# Designing a minibinder for a ChlI/MoxR AAA lid domain-containing protein

The target is a ChlI/MoxR AAA lid domain-containing protein from Bacteroidota.

Target sequence: MNDLTIEEEQRILRANMSVDGLPTPTAVVTKKQILEARNLVREIYLDEKVEKYIIDLVFATRSPENVGLGHLTELISFGASPRASIGLGLAAKAHAFMDHRGYVTPEDVRAVAMDVMRHRVGLTFEAEAENITQEQIVTEIMDSVIVP

Starting binder: HEEEEEDEEFEEEVEYFLLLLLIIRKLLKAMENDDEDAPELYAEYFRIVNKLLKMAKSGPDPDFSEAAKHFIRYSREKVERLYREYQERLRRRQ

Folding the sequences together gives this model.
């Protein structure tokens, strides 16, 4: 097998991928496709109790005392934004969709919560000095927030 | 106005995530029915994935971008497996 130049490797990689990176996203998407996509998401039922669970998870990153985790207040510099709730909700619906379900379960939310929240929780100097990780904080939150 | 521009970019990223779900739905249905349109839908799936990944790298909302990246990883494994099975079924019928 001969060595390849970087440009040749990039060309081979692009040829083995279905889509090149050239097209820009916005101008080619039709309003009809967007409406269809929104209707698809609307078809997946998100019960109010599961919706509250999503909100409670995100809010606990900002106010952990509300779930009995007041000790985390000194370890969290900043929590996940309110837009994290949108991300969790859509990703949980997408998980349910991939499982051929028309409804979201708390398990769908939990499947995505670590990946979404671990990078969106900021650590204080105290947490870093104690070698406490974002994953540990998210785990404590997920263990403490009531699962519907 | 900078906040409004970021909101428009966020909404666009969300719209592409929804479009990804739509193309997956169409592709899965086509593969289940052994529809000859499945290869074109498969190509479109990767086109949308690549666009969404680019938006996630430069997007204004890292929280949503992480959810999108997670779902892309999750869906890709299943979509690729089912597509290989679809190709095998069609190959055996030739």
């Amino acid at each position: 097998m001969n060595d390849l130049t970087i440009e040749e490797e990039q060309r081979i990689l692009r040829a083995n991928m279905s889509v090149d990176g050239l097209p820009t996203p916005t101008a080619v998407v039709t309003k009809k496709q967007i409406l269809e996509a929104r209707n698809l998401v609307r078809e997946i039922y998100l019960d109010e109790k599961v919706e509250k669970y999503i909100i409670d998870l995100v809010f606990a990153t900002r106010s952990p005392e509300n779930v009995g985790l007041g000790h985390l207040t000194e370890l969290i510099s900043f929590g996940a934004s309110p837009r994290a709730s949108i991300g969790l909700g859509l990703a949980a619906k997408a998980h349910a969709f991939m499982d051929h379900r028309g409804y979201v379960t708390p398990e769908d939310v939990r499947a995505v919560a670590m990946d979404v929240m671990r990078h969106r929780v900021g650590l204080t100097f105290e947490a870093e000095a104690e070698n406490i990780t974002q994953e540990q904080i998210v785990t404590e939150i997920m263990d403490s927030v009531i699962v519907p | 106005h900078e906040e409004e521009e970021e909101d428009e970019e966020f909404e666009e990223e969300v719209e592409y995530f929804l479009l990804l779900l739509l193309i997956i739905r169409k592709l899965l249905k086509a593969m289940e029915n052994d529809d000859e349109d499945a290869p074109e839908l498969y190509a479109e799936y990767f086109r949308i994935v690549n666009k969404l990944l680019k938006m996630a790298k430069s997007g204004p909302d890292p929280d949503f971008s992480e959810a999108a990246k997670h779902f892309i990883r999750y869906s890709r494994e299943k979509v690729e497996r089912l597509y290989r099975e679809y190709q095998e079924r069609l190959r055996r019928r030739q």

Every structure and outcome here is a computer prediction, not a laboratory measurement.

## Round 1

Binder D61 forms a salt bridge with target R83, and A67 rests against target G87. Should D61→F + A67→L be prioritized for synthesis?

Result: No, predicted binding falls. F61 still touches R83 but loses the charge pairing. L67 additionally reaches target L88, A91 and V116, and the binder shifts. The lost bridge or crowding near G87 could be responsible.

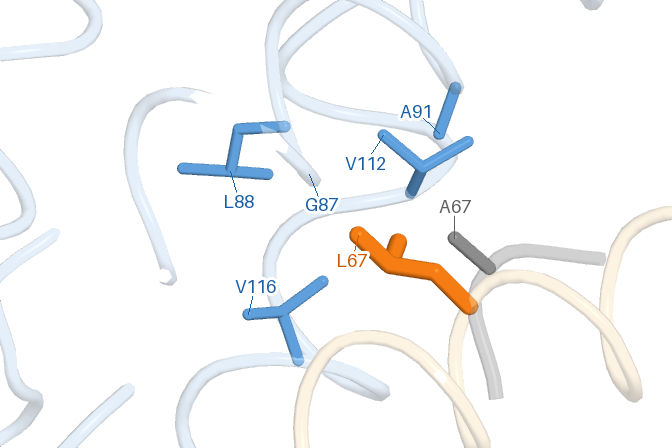
A67→L near target G87, L88, A91 and V116, with the old side chain gray, the new one orange and target residues blue. Dashes in these pictures mark polar contacts in a single prediction; a bond that most other predictions lack is treated as absent in the text.

## Round 2

Binder Y16 touches target V29, F17 meets target L90 and A94, and E32 has no lasting contact. Is Y16→F + F17→L + E32→T predicted to bind more strongly?

Result: No, it appears to bind more weakly. F16 keeps V29 and T32 stays clear, but L17 reaches only L90. Leucine probably covers this hydrophobic patch less fully than a ring.

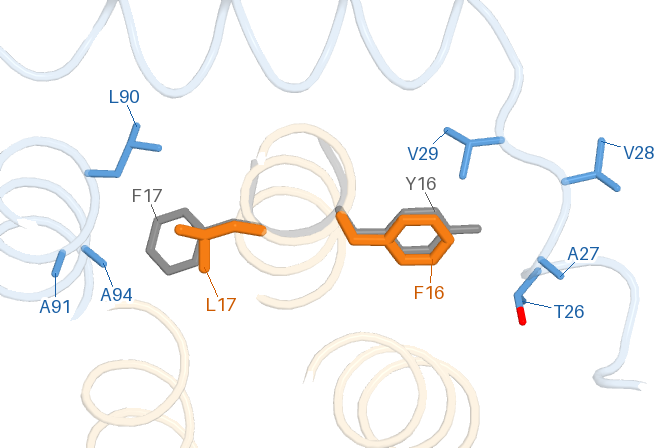
Y16→F + F17→L near target V29, L90 and A94.

## Round 3

Binder F17 covers target L90 and A94, while F46 and R47 make no steady contact. Does F17→P + F46→L + R47→N make the binder stickier?

Result: No, it is predicted to be far less sticky. No reliable complex emerges. Proline is the likeliest cause, removing both the ring and a backbone hydrogen bond within the first helix.

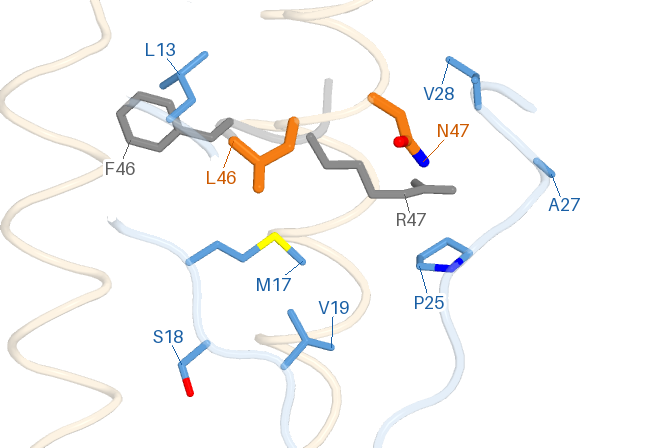
F46→L + R47→N near target L13, M17 and P25.

## Round 4

Binder K51 grazes target P25. Binder D63 hydrogen-bonds to target S81, touches A84 and pairs with R120. True or false: with K51→R + D63→E, the binder no longer binds as well as the running best.

Result: False; it is predicted to bind better and becomes the running best. R51 has no steady contact, and E63 keeps the same partners. Binder L21 gains target F97, and K78 hydrogen-bonds to target H100, though some packing on target R83 and I86 goes. Glutamate's extra reach may help the helix settle, but neither substitution is isolated.

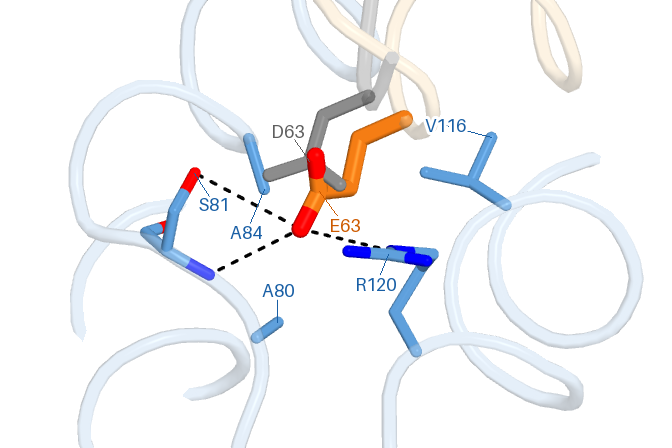
D63→E near target S81, A84 and R120.

## Round 5

Binder R47 brushes target I12 and N16, and F71 lies against target A94 and M98. Statement: R47→N + F71→Y would impair recognition of the target. True?

Result: True, predicted recognition is greatly impaired. The binder shifts, N47 meets target P25, and Y71 keeps both neighbours. Its hydroxyl may be costly to bury against nonpolar side chains.

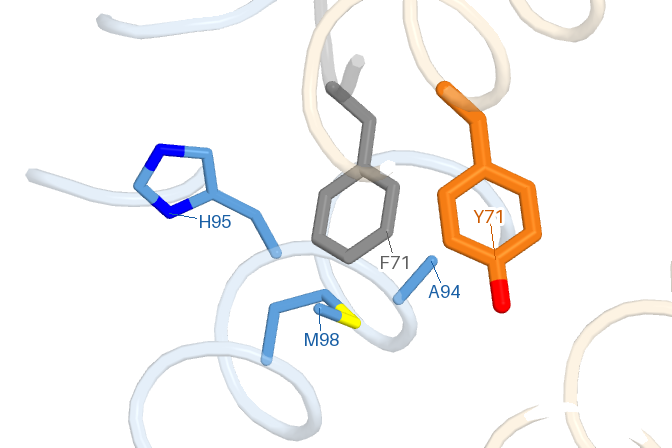
F71→Y near target A94, H95 and M98.

## Round 6

Neither binder F46 nor Q87 has a lasting target contact. Should F46→L + Q87→R be prioritized?

Result: No particular reason; predicted binding is essentially unchanged. Neither replacement engages the target, which probably explains the tolerance. The running best stays.

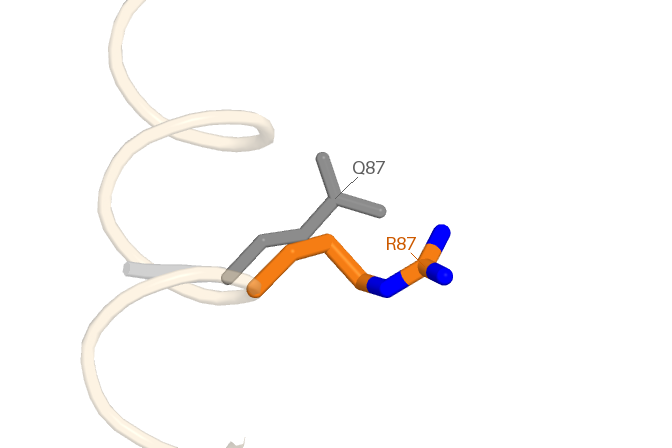
Q87→R, with no target residue near enough to draw.

## Round 7

Binder L18 sits against target A37, R38 and V41, R25 lies along target L40 and F97, and E66 skims target D115 and V116. Is L18→Y + R25→K + E66→D predicted to bind more strongly?

Result: No, it appears weaker. Y18 adds target L90 and K25 keeps its partners. D66 pairs with target R120, while binder E63 loses that bridge and the binder shifts. A bulkier residue 18 or competition for R120 could explain the decline.

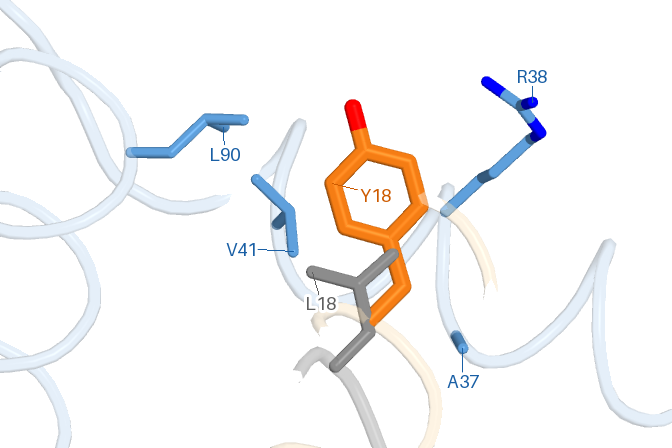
L18→Y near target A37, R38, V41 and L90.

## Round 8

Binder F10 touches target R83, F17 covers target L90 and A94, and E63 engages target S81, A84 and R120. Does F10→M + F17→L + E63→K make the binder stickier?

Result: No, it is predicted to be much less sticky. The binder finds no convincing placement. Lysine would probably repel R120, and two aromatic rings disappear as well.

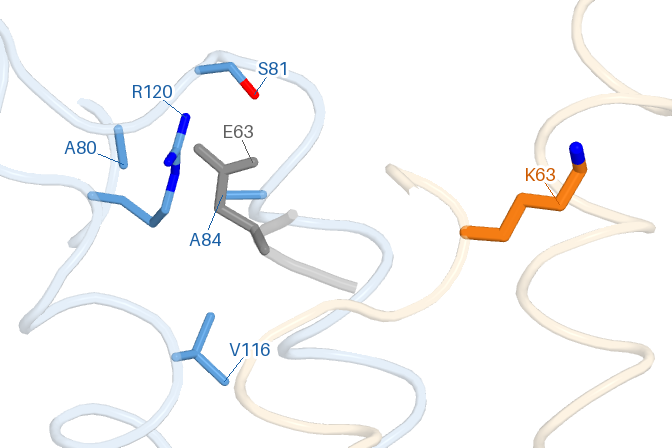
E63→K, overlaid on the earlier pose, near target S81, A84 and R120.

## Round 9

Binder F10 leans on target R83, E15 touches target I34 and pairs with R38, and R47 grazes target I12 and N16. True or false: with F10→N + E15→Y + R47→M, the binder no longer binds as well.

Result: True, it is predicted to bind far less well. N10 scarcely reaches R83, Y15 touches target V29 and I34 without the bridge, and M47 stays clear. Binder L18 and L22 also lose target A37. Despite new polar contacts elsewhere, the first helix seems less firmly seated.

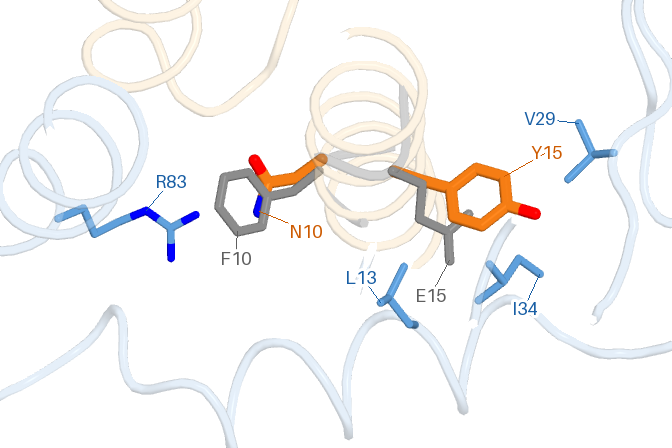
F10→N + E15→Y near target V29, I34 and R83, with the old binder overlaid on the new pose.

## Round 10

Binder L21 nestles among target L40, A94 and F97, R47 skims target I12 and N16, and F64 covers target G87 and L90. Statement: L21→P + R47→H + F64→W would impair recognition. True?

Result: True, predicted recognition suffers badly. The binder shifts and P21 retains only F97, while H47 grazes target P25 and W64 keeps its neighbours. Proline probably distorts the helix as well as shedding hydrophobic contact.

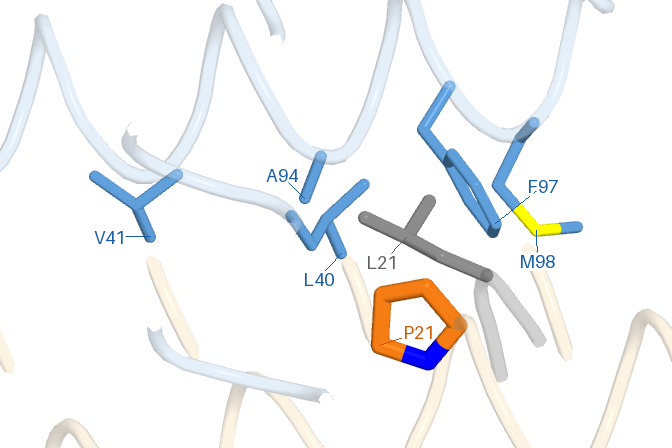
L21→P near target L40, A94 and F97.

## Round 11

Binder E63 engages target S81, A84 and R120, E66 brushes target D115 and V116, and S75 touches target M98. Should E63→D + E66→D + S75→N be prioritized?

Result: No, predicted binding falls sharply. No dependable pose remains to explain why. The starting binder docked with D63, so that substitution alone is an unlikely cause. Aspartate and asparagine are poor helix formers, and together they may weaken the third helix.

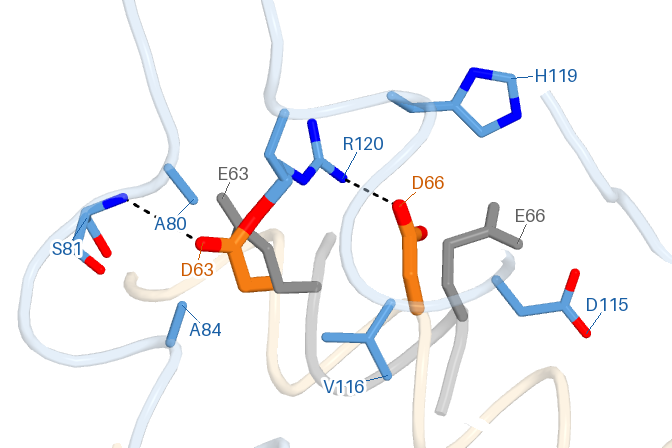
E63→D + E66→D near target S81, D115, V116 and R120.

## Round 12

Binder F46 has no steady contact, R47 grazes target I12 and N16, and H70 touches target V112 and hydrogen-bonds to D115. Is F46→L + R47→Q + H70→W predicted to bind more strongly?

Result: Yes, it appears stronger and becomes the running best. L46 and Q47 stay clear, while W70 spans target A91, A94, H95, V112 and D115. The binder shifts, gaining packing on target L40, I86 and L90 but losing the bridge from binder E63 to target R120. The larger ring plausibly fills this partly hydrophobic site better, though it is never tested alone.

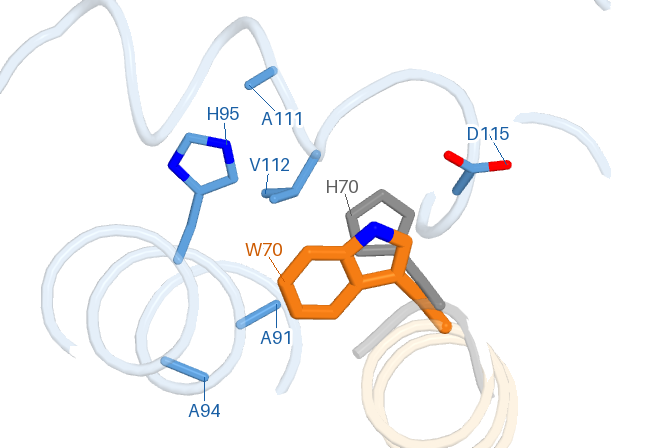
H70→W near target A91, A94, H95, V112 and D115.

## Round 13

Binder E15 touches target I34 and pairs with R38, R25 lies along target L40 and F97, and Q87 has no steady contact. Does E15→D + R25→K + Q87→R make the binder stickier?

Result: No, it is predicted to be about equally sticky, and the running best stays. D15 and K25 keep their partners, and R87 just reaches target L4. The binder shifts and its I24 loses target F97, but retaining the charges at 15 and 25 probably preserves what matters.

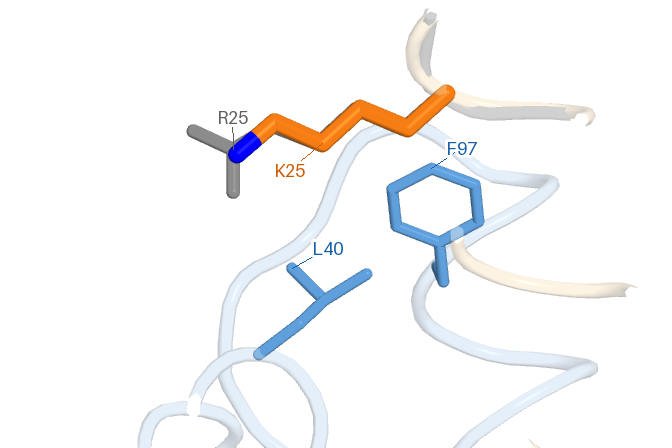
R25→K near target L40 and F97, with the old binder overlaid on the new pose.

## Round 14

Binder P39 and Q87 both lack lasting target contacts. True or false: with P39→I + Q87→R, the binder no longer binds as well.

Result: True, predicted binding is far poorer. The complex cannot be modelled reliably, and the contacts offer no explanation. Q87→R was tolerated in rounds 6 and 13, so suspicion falls on losing P39, which may shape the start of the second helix.

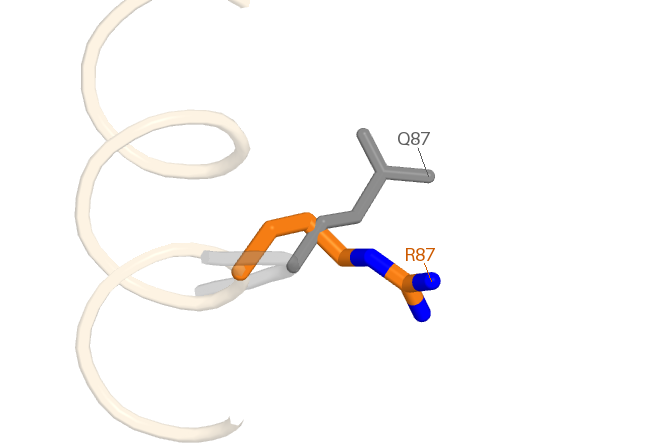
Q87→R, overlaid on the earlier pose, with no target residue near enough to draw.

## Round 15

Binder F17 covers target L90 and A94, Y74 hydrogen-bonds to target H95, and both Y74 and S75 touch target M98. Statement: F17→N + Y74→N + S75→D would impair recognition. True?

Result: True, predicted recognition is severely impaired. No trustworthy binding position appears. Small polar side chains probably cannot replace two rings on this largely hydrophobic surface.

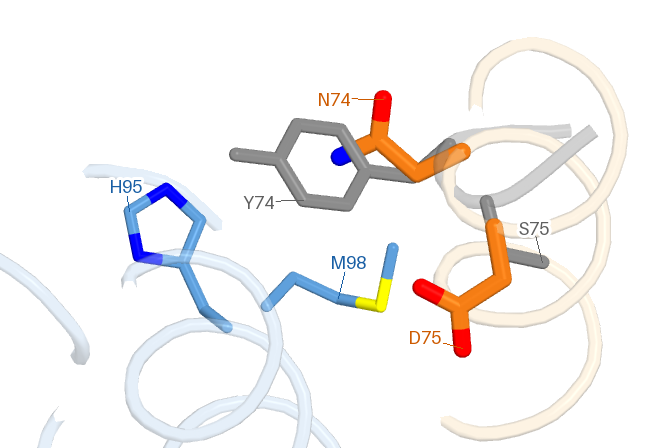
Y74→N + S75→D, overlaid on the earlier pose, near target H95 and M98.

## Round 16

Binder E15 touches target I34 and pairs with R38, while F71 meets target A94 and M98. Should E15→L + F71→Y be prioritized?

Result: No, predicted binding drops steeply. L15 keeps only I34, Y71 keeps only A94, and binder D7 loses its bridge to target R83. Both substitutions are suspect: round 9 also removed the charge at 15, and round 5 also added this hydroxyl.

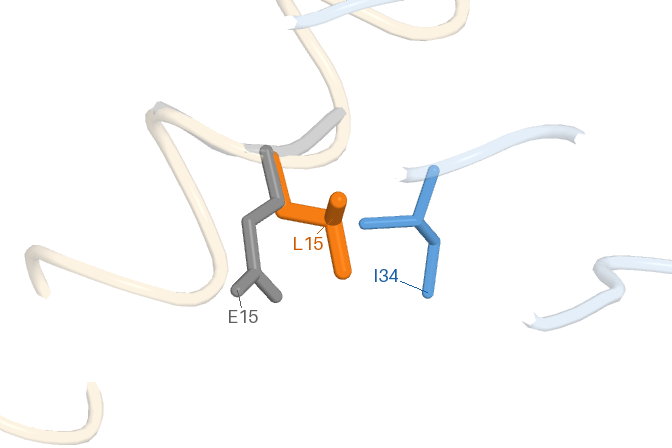
E15→L near target I34, with the old binder overlaid on the new pose.

## Round 17

Binder Y16 touches target V29, R25 lies along target L40 and F97, and E66 rests against target V116 and H119. Is Y16→V + R25→Y + E66→T predicted to bind more strongly?

Result: No, it appears weaker. Y25 keeps its partners, but V16 loses V29, and T66 only skims target D115, V116 and R120. The shorter side chains probably lack the necessary reach.

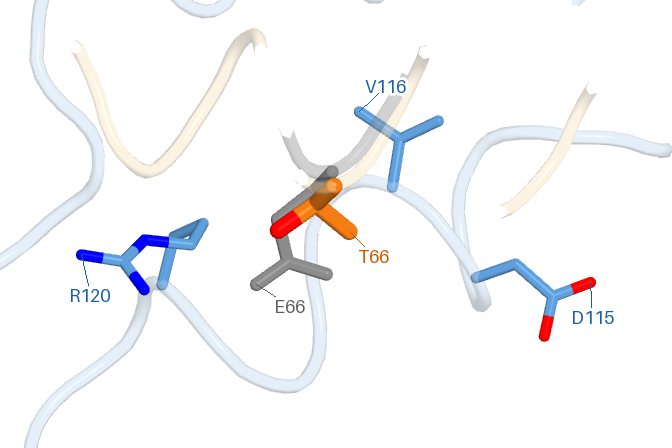
E66→T near target D115, V116 and R120, with the old binder overlaid on the new pose.

## What this target wants

The best design comes from round 12 and carries F46→L + R47→Q + K51→R + D63→E + H70→W. It is predicted to bind far better than the start, with a confidently modelled interface.

Final binder: HEEEEEDEEFEEEVEYFLLLLLIIRKLLKAMENDDEDAPELYAEYLQIVNRLLKMAKSGPDPEFSEAAKWFIRYSREKVERLYREYQERLRRRQ

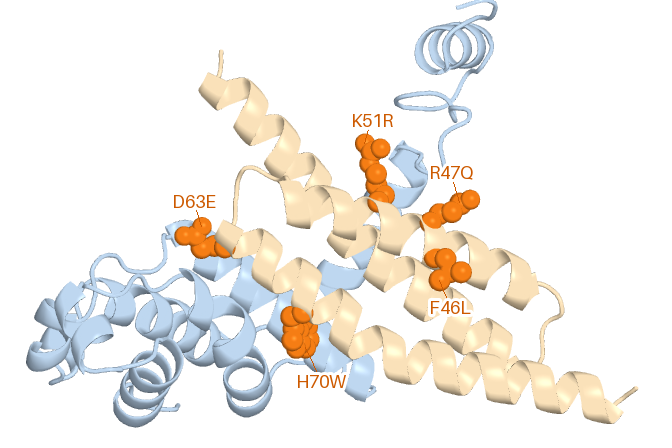
The final complex, with the target pale blue, the binder pale orange and side chains that differ from the start as orange spheres.

The predictions favor a hydrophobic centre supplied by the binder's first and third helices, although the grouped substitutions leave individual contributions uncertain. Binder F17, F64, W70, F71 and Y74 lay rings across the target surface from G87 to M98. Binder leucines 18, 19, 21 and 22 cover the neighbouring target stretch from V29 to V41, and A67 keeps a small side chain opposite target G87.

Around that centre, they favor complementary charges and hydrogen bonds. Binder D7 and D61 pair with target R83, an acid at binder 15 with target R38, and binder K26 and R73 with target E36 and D115. Binder E63 hydrogen-bonds to target S81 beside R120. Binder positions 46 and 87 appear tolerant.

The predictions disfavor proline within the first helix, shrinking the aromatic side chains, tyrosine at binder 71, removing the acid at 15 and placing a positive charge at 63. They also favor keeping binder P39, which appears to matter even without a steady target contact.